# Side-chain swaps in an antibody Fv against a bacterial EthD domain-containing protein

Target, EthD domain-containing protein: MINVSILYPYSATARFDFDYYLQQHMPLASKLLAPALLDMRVEKGISGSQPGSSPNFTALCQLQFESVESFLAAFMPIAGQLQGDIANFTDITPQIQFSEILLG

Starting Fv (heavy chain H: and light chain L:, each numbered sequentially): VH: QVQLVQSGAEVKKPGASVKLSCKASGYDFTNEISHWVRQAPGQSLEWLGWIFMGEDITQYSQKFQDRVTITRDTSARTSYMELSSLRSGDTAVYFCARWELFTTTEGLHYWGKGTLVTVSS VL: DIQMTQSPDSLAVSLGERATINCKSSQSLLYDDEGNYDLAWYQQKPGQPPKVLIYWLTNRFSGVPDRFSASGSGTDFTLTISSLQAADVAVYYCHQMFGLPYTFGQGTKVEIK

This is the structural model for those sequences.
């Protein structure tokens, strides 16, 4: 079991349209990545660890797959459809990490 | 400046195999996909497959899947393409191209100069 | 496979005149009429690898002159060079990365008349 983390770094001037993201982009992603996609979590950044500080990430997306191979097999055929939609909700370049799920 | 450096031209007989290399220099990508594409003389471009440089994960064109093998050496930032059971129709320039997952602006932007493979009796 | 068919195969245009290249896909480049077109246009000069001009249907790659523009919908797509320059003599390809295998059009050779 692996997690694909899609992390949108915080910037005071960056745009992130959560309504579009939740109502359009993530439903599209769920449809296009099925049935390989096992679980999906989206988080909105509140703050860093210090009171009043900006969050490190405006948004976090966590996608669970059986393996990196399972993810790539599902994603690569439709990559342009999902990547091409990013501009509709953000001007942030996401950071991507593949992680093995050890607990949870 | 990003450069993809490909191995030199090859002349092969029908039935042989060829293994081509493509090395990246000038920068690091964190989530690299290496594509292989060929162009026969006077013809269009034809996609052969890709490899994920992080793990040994490949996707091949169904047309070539019985004859093509794409591998990588991550520490050398090099991908390899091997084509077996060569025939005269495999005479082409073979290109590698690299792109990063989740790019927001651009398609296949990093291309090697190509390697000519000539298959003749 | 998604087949990409270009027309014409060859085009001769006078300097400063408009060049128009058409590309047709064998199926929609949108999943259930949703998402974005992943259609690109490439320029290739003799002895060189392809160079991207347009990505995601209409977006010019950095440094590409504004005389290059592209449009389309459904299965029909167009690359336009509004005022042909000598440097634009090349073969042009449309390319899709919406479905495997990724496919190119057969190419359109543009020449000066």

Every structure and effect described here comes from a computational prediction of the interface, not from measurement.

## H:T104E + H:G107V + L:N36K

With these swaps the modelled interaction gets stronger than in the starting design, and the variant becomes the reference. The clearest local change is in CDR-L1. L:Asn36 only grazes the target's Gln81 and Asn88, whereas the longer lysine lies against its helical Gly84 and hydrogen-bonds to that backbone. In CDR-H3, H:Glu104 rests on target Ile86 as the threonine did, and H:107 has no lasting contact as either glycine or valine.

The pose also shifts, bringing H:Phe102 to target Val4, L:Tyr31 to Gly80 and L:Asp33 to Leu28. The lysine is a plausible contributor, but the gain belongs to the swaps as a set.

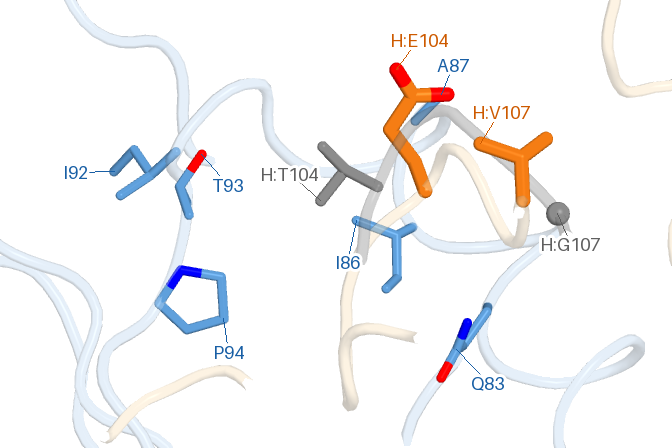
H:T104E and H:G107V near target Gln83, Ile86, Ala87 and Pro94, with old side chains in gray, new ones in orange and target residues in blue. Here and below, any dashes link polar atoms that lie close in one sampled model; the description keeps to bonds found in a majority of the models.

## L:G35L

Predicted binding is essentially unchanged, and the reference stays. Neither glycine nor leucine at this CDR-L1 position keeps in touch with the target, so the added hydrophobic bulk seems to have nothing to bury itself against.

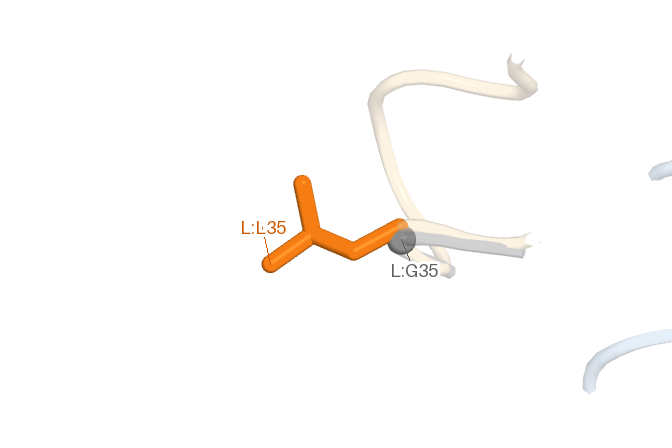
L:G35L, with no target residue close enough to be drawn.

## L:E34S + L:G35L

This pair is computed to be favorable and is carried forward as the new reference. L:Glu34 lies against target Gln81 and Asp85, while the serine sits by Gly84 and Asp85. Removing a carboxylate from beside an aspartate probably relieves charge repulsion, and the gain comes even though L:Asp33 loses a salt bridge to target Lys31.

L:Leu35 still makes no steady contact. Since it has no clear effect alone, the serine is the likelier cause, though the two may cooperate in shaping the loop.

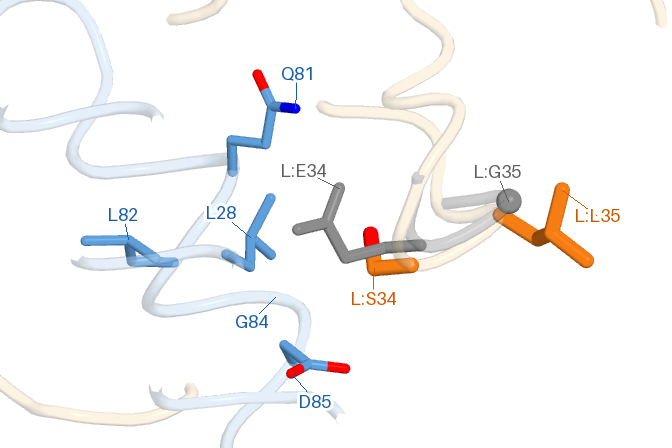
L:E34S and L:G35L beside target Leu28, Gln81, Gly84 and Asp85.

## H:L101R + H:F102I

The modelled interaction gets much weaker, so neither swap is kept. In the reference, these CDR-H3 residues cover a hydrophobic patch between the target's strands and a helix. H:Leu101 lies on Phe75 and Phe98. H:Phe102 nestles among Val4, Ile6, Phe71, Phe75 and Ile96, and its backbone hydrogen-bonds to Gln83.

In the variant, the arginine has only a backbone hydrogen bond to Gln83, and the isoleucine reaches only Phe98. The pose moves, and H:Trp99 leaves Met76, Ala79 and Gln83. A charge at a greasy surface and the loss of the ring could each be responsible.

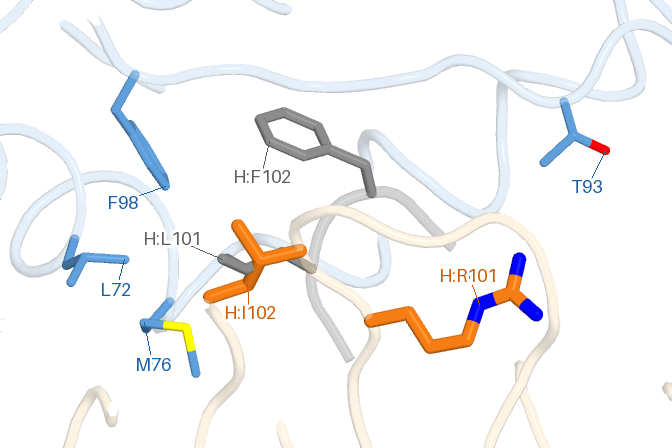
H:L101R and H:F102I with target Leu72, Met76, Thr93 and Phe98, the old binder laid onto the new pose.

## H:F102Y

Adding just a hydroxyl is predicted to be very harmful, and the reference keeps its phenylalanine. The tyrosine retains target Ile6, Phe75 and Ile96 and the backbone bond to Gln83, but gives up Val4 and Phe71 and touches Ile86 instead. Nearby, H:Glu104 comes off Ile86 and H:Glu106 loses its hydrogen bond to Gly80.

I read this as a snug, nonpolar pocket. A hydroxyl needs both room and a polar partner, and without them the ring probably has to sit differently.

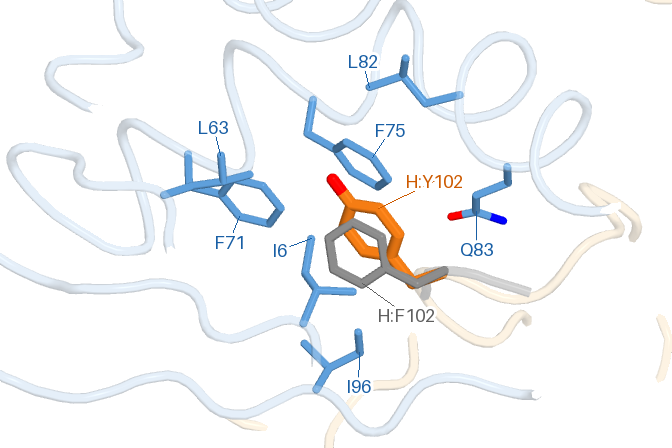
H:F102Y among target Ile6, Leu63, Phe71, Phe75, Gln83 and Ile96.

## H:E106N

Here predicted binding is improved, and the variant takes over as the reference. The CDR-H3 glutamate hydrogen-bonds to the backbone of target Gly80, whereas the asparagine simply rests against that residue. L:Asp33 also picks up Gln81.

Losing a hydrogen bond is hardly an explanation for a gain. More likely, a short neutral amide suits the close approach to this helix because it is less costly to shield from water than a carboxylate.

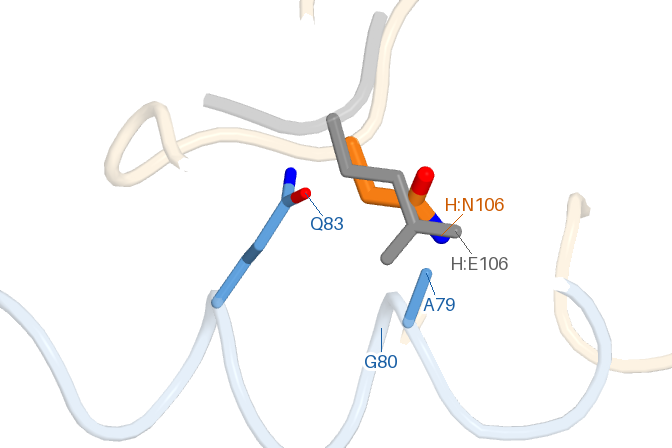
H:E106N next to target Ala79, Gly80 and Gln83.

## H:I33V

Trimming this CDR-H1 side chain is predicted to be harmless but no help, so the reference stands. Valine meets target Met76 just as isoleucine does. Both are branched and hydrophobic, and the extra carbon apparently adds little.

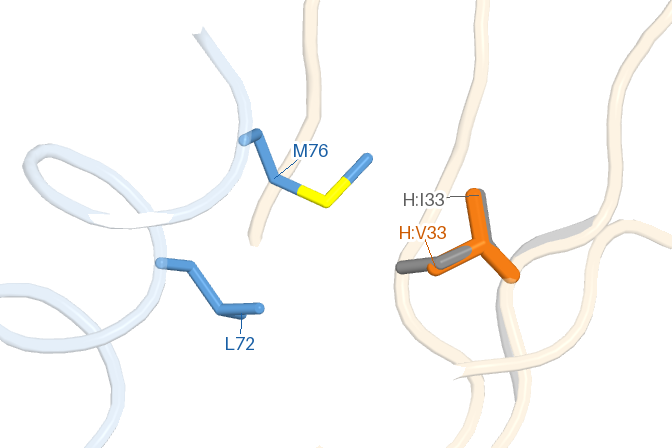
H:I33V beside target Leu72 and Met76.

## H:N31Y + H:L101K + L:Y31F

Together these are computed to be strongly unfavorable, and they are dropped. H:Asn31 in CDR-H1 hydrogen-bonds to the backbone of target Ile96 and leans on Phe98, both in a strand; the tyrosine holds neither contact. H:Lys101 abandons Phe75 and Phe98 and only brushes Gln83. L:Phe31 moves from the tyrosine's place on Gly80 and Gln81 to target Leu32.

The pose shifts too, with H:Phe102 losing Val4 and Ile6. No single swap can be blamed, but lysine, like arginine, fails to keep the leucine's aromatic partners.

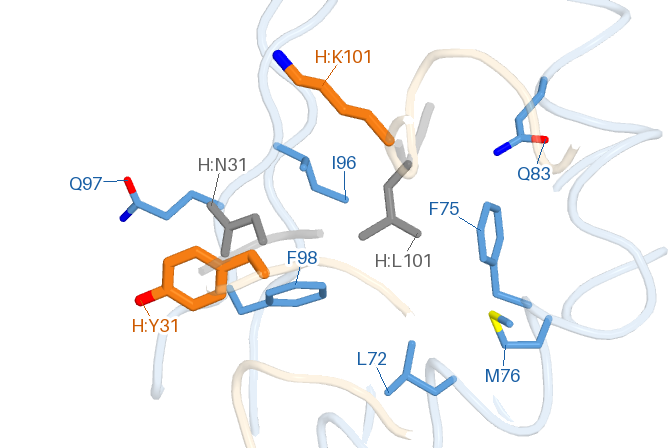
H:L101K and H:N31Y with target Phe75, Gln83, Ile96 and Phe98.

## H:N106K

The lysine greatly reduces predicted binding, and the asparagine stays. The new side chain still touches target Gly80 and adds Ala79, so lost contacts do not explain the result. Both glutamate and lysine fare worse than asparagine here, which suggests that a long, charged side chain of either sign fits poorly against this stretch of helix.

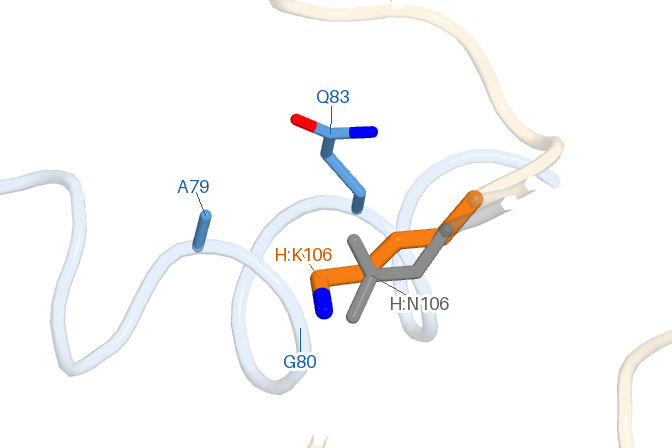
H:N106K against target Ala79, Gly80 and Gln83.

## H:W99Q + L:Y31S

This variant makes the modelled interaction far weaker and is set aside. The indole of H:Trp99 spans target Met76, Ala79 and Gln83, while glutamine scarcely reaches Met76. L:Ser31 keeps only a glancing contact with Gln81, where the tyrosine covers both Gly80 and Gln81.

H:Leu101 also loses Phe75 and Phe98, and H:Phe102 loses Val4. The large rings may help to seat CDR-H3 in the hydrophobic patch, although their roles cannot be separated here.

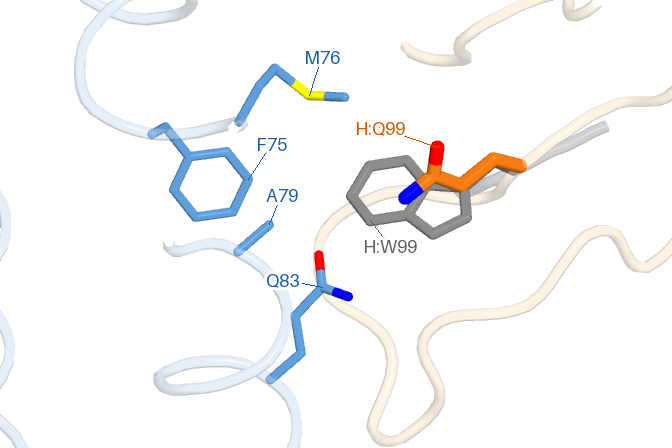
H:W99Q with target Phe75, Met76, Ala79 and Gln83.

## L:Y31P

On its own, this swap is predicted to do great harm, leaving the reference in place. Proline loses target Gly80 and Gln81 and finds no steady replacement. The Fv repositions, with H:Asn31 leaving Ile96 and Phe98 and H:Trp99 leaving Gln83.

Glycine leaves a helix surface open for a flat ring, which may be why tyrosine suits this spot. Proline also constrains the backbone, so some of the damage could come from reshaping CDR-L1.

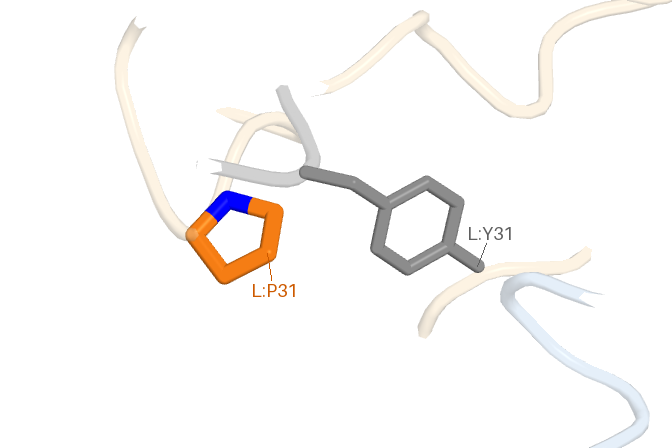
L:Y31P with the old binder laid onto the new pose and no target residue near enough to be drawn.

## H:L101I + L:D32S

Predicted binding stays about the same, and the swaps are not adopted. H:Ile101 keeps target Phe75 but not Phe98, while H:Trp99 gains Phe75. L:Asp32 hardly meets Gln81, and the serine has no steady contact, so little is at stake there. H:101 appears to tolerate a change of shape when it remains aliphatic.

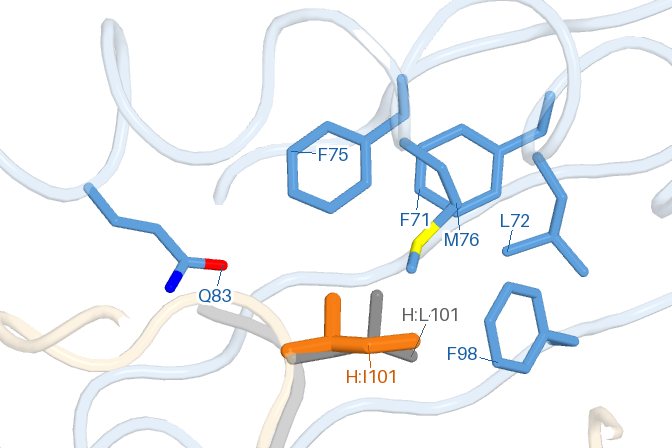
H:L101I among target Leu72, Phe75, Met76 and Phe98.

## H:N31D + H:F102I + L:S34G

The combination is computed to be highly unfavorable and is discarded. H:Asp31 stays on target Phe98 but loses the hydrogen bond to Ile96, perhaps because a carboxylate cannot donate one as an amide can. H:Ile102 touches Ile6, Phe75, Pro94 and Ile96 but misses Val4 and Phe71. L:Gly34 lets go of Asp85.

The backbone bonds to Gln83 also move, from H:102, H:103 and H:105 to H:100 and H:101. The blame cannot be divided, but incomplete filling of the pocket would fit the earlier swaps at H:102.

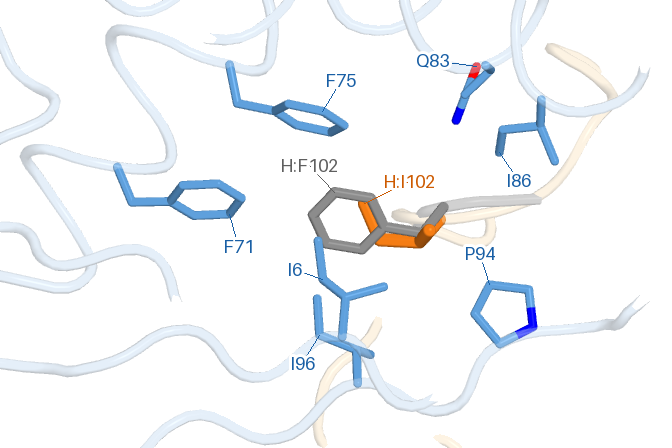
H:F102I surrounded by target Ile6, Phe71, Phe75, Pro94 and Ile96.

## H:W99S + L:Y31M

Predicted binding is sharply reduced, so the reference is retained. H:Ser99 keeps none of the tryptophan's hold on the helices. L:Met31 still reaches target Gln81 but trades Gly80 for Leu32. Further off, H:Asn31 loses Ile96 and Phe98, and H:Phe52 loses Val68. A small polar group and a flexible hydrophobic chain seem poor substitutes for this pair of rings.

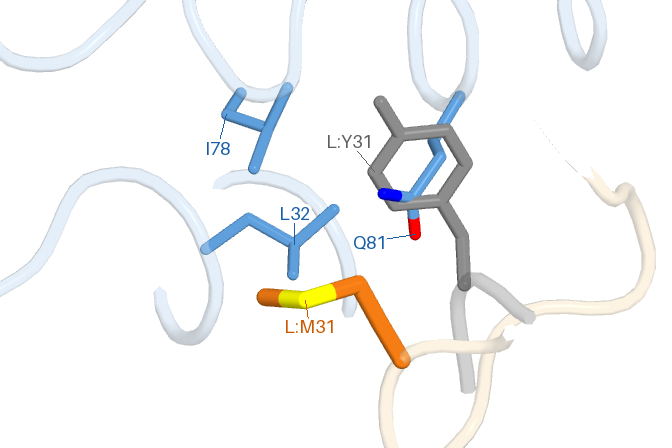
L:Y31M near target Leu32, Ile78 and Gln81, the old binder laid onto the new pose.

## H:E100I + L:Y31E

The modelled interaction weakens greatly, and the reference is again kept. H:Glu100 in CDR-H3 only skims target Gln83, and isoleucine has no steady contact. L:Glu31 loses Gly80 and merely grazes Leu32 and Gln81, while H:Phe102 slips off Val4 and Ile6.

I suspect the missing tyrosine, since every replacement at L:31 loses Gly80. An effect of H:E100I on the loop remains possible.

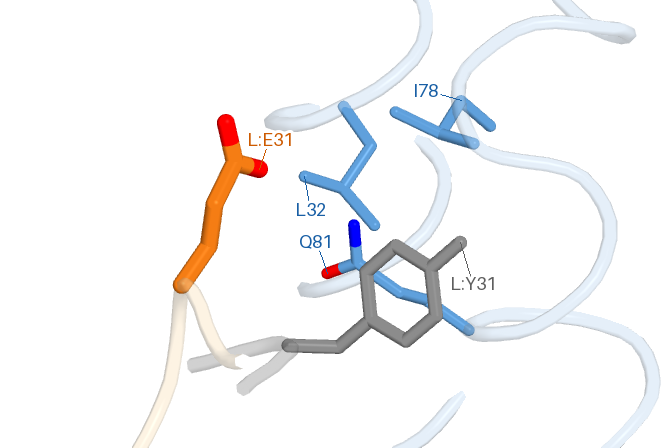
L:Y31E near target Leu32, Ile78 and Gln81.

## The best design and what the target wants

The overall best carries H:T104E + H:E106N + H:G107V + L:E34S + L:G35L + L:N36K. Its predicted binding is greatly improved over the start, and its interface is modelled with confidence.

Final Fv: VH: QVQLVQSGAEVKKPGASVKLSCKASGYDFTNEISHWVRQAPGQSLEWLGWIFMGEDITQYSQKFQDRVTITRDTSARTSYMELSSLRSGDTAVYFCARWELFTETNVLHYWGKGTLVTVSS VL: DIQMTQSPDSLAVSLGERATINCKSSQSLLYDDSLKYDLAWYQQKPGQPPKVLIYWLTNRFSGVPDRFSASGSGTDFTLTISSLQAADVAVYYCHQMFGLPYTFGQGTKVEIK

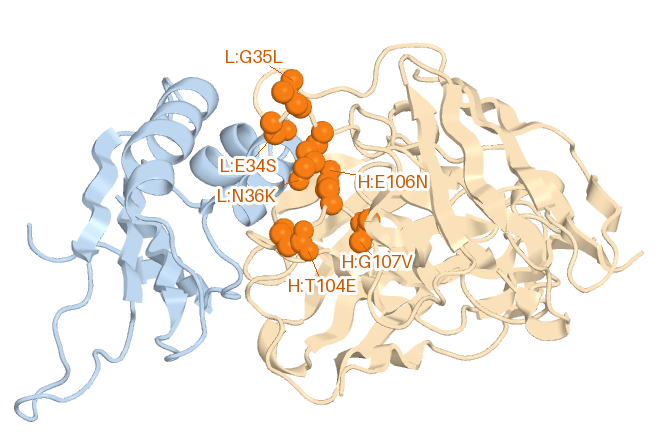
The whole final complex, with the target in pale blue, the binder in pale orange and side chains that differ from the start as orange spheres.

The predictions favor a hydrophobic CDR-H3 tip, with phenylalanine at H:102 in the pocket of target Val4, Ile6, Phe71, Phe75 and Ile96, and leucine or isoleucine at H:101 on Phe75. Backbone hydrogen bonds tie this loop to Gln83. They also favor keeping L:Tyr31 on Gly80 and Gln81, H:Trp99 across Met76, Ala79 and Gln83, and H:Asn31 at the Ile96 backbone, although the latter two are only ever changed alongside other residues. Target Met76 accepts isoleucine or valine at H:33. The CDR-H2 residues covering Val68, Leu72 and Met76 go untested.

Along the helix from Gly80 to Asp85, the preference is for compact, neutral polar side chains: asparagine at H:106 and probably serine at L:34. Lysine at L:36, reaching the Gly84 backbone, belongs to a favorable combination.

The models argue against a hydroxyl on the H:102 ring, a long charged side chain at H:106 and proline at L:31. With less certainty, they also disfavor isoleucine at H:102, a positive charge at H:101, an acid facing Asp85, and any other replacement of H:Trp99 or L:Tyr31 tried here.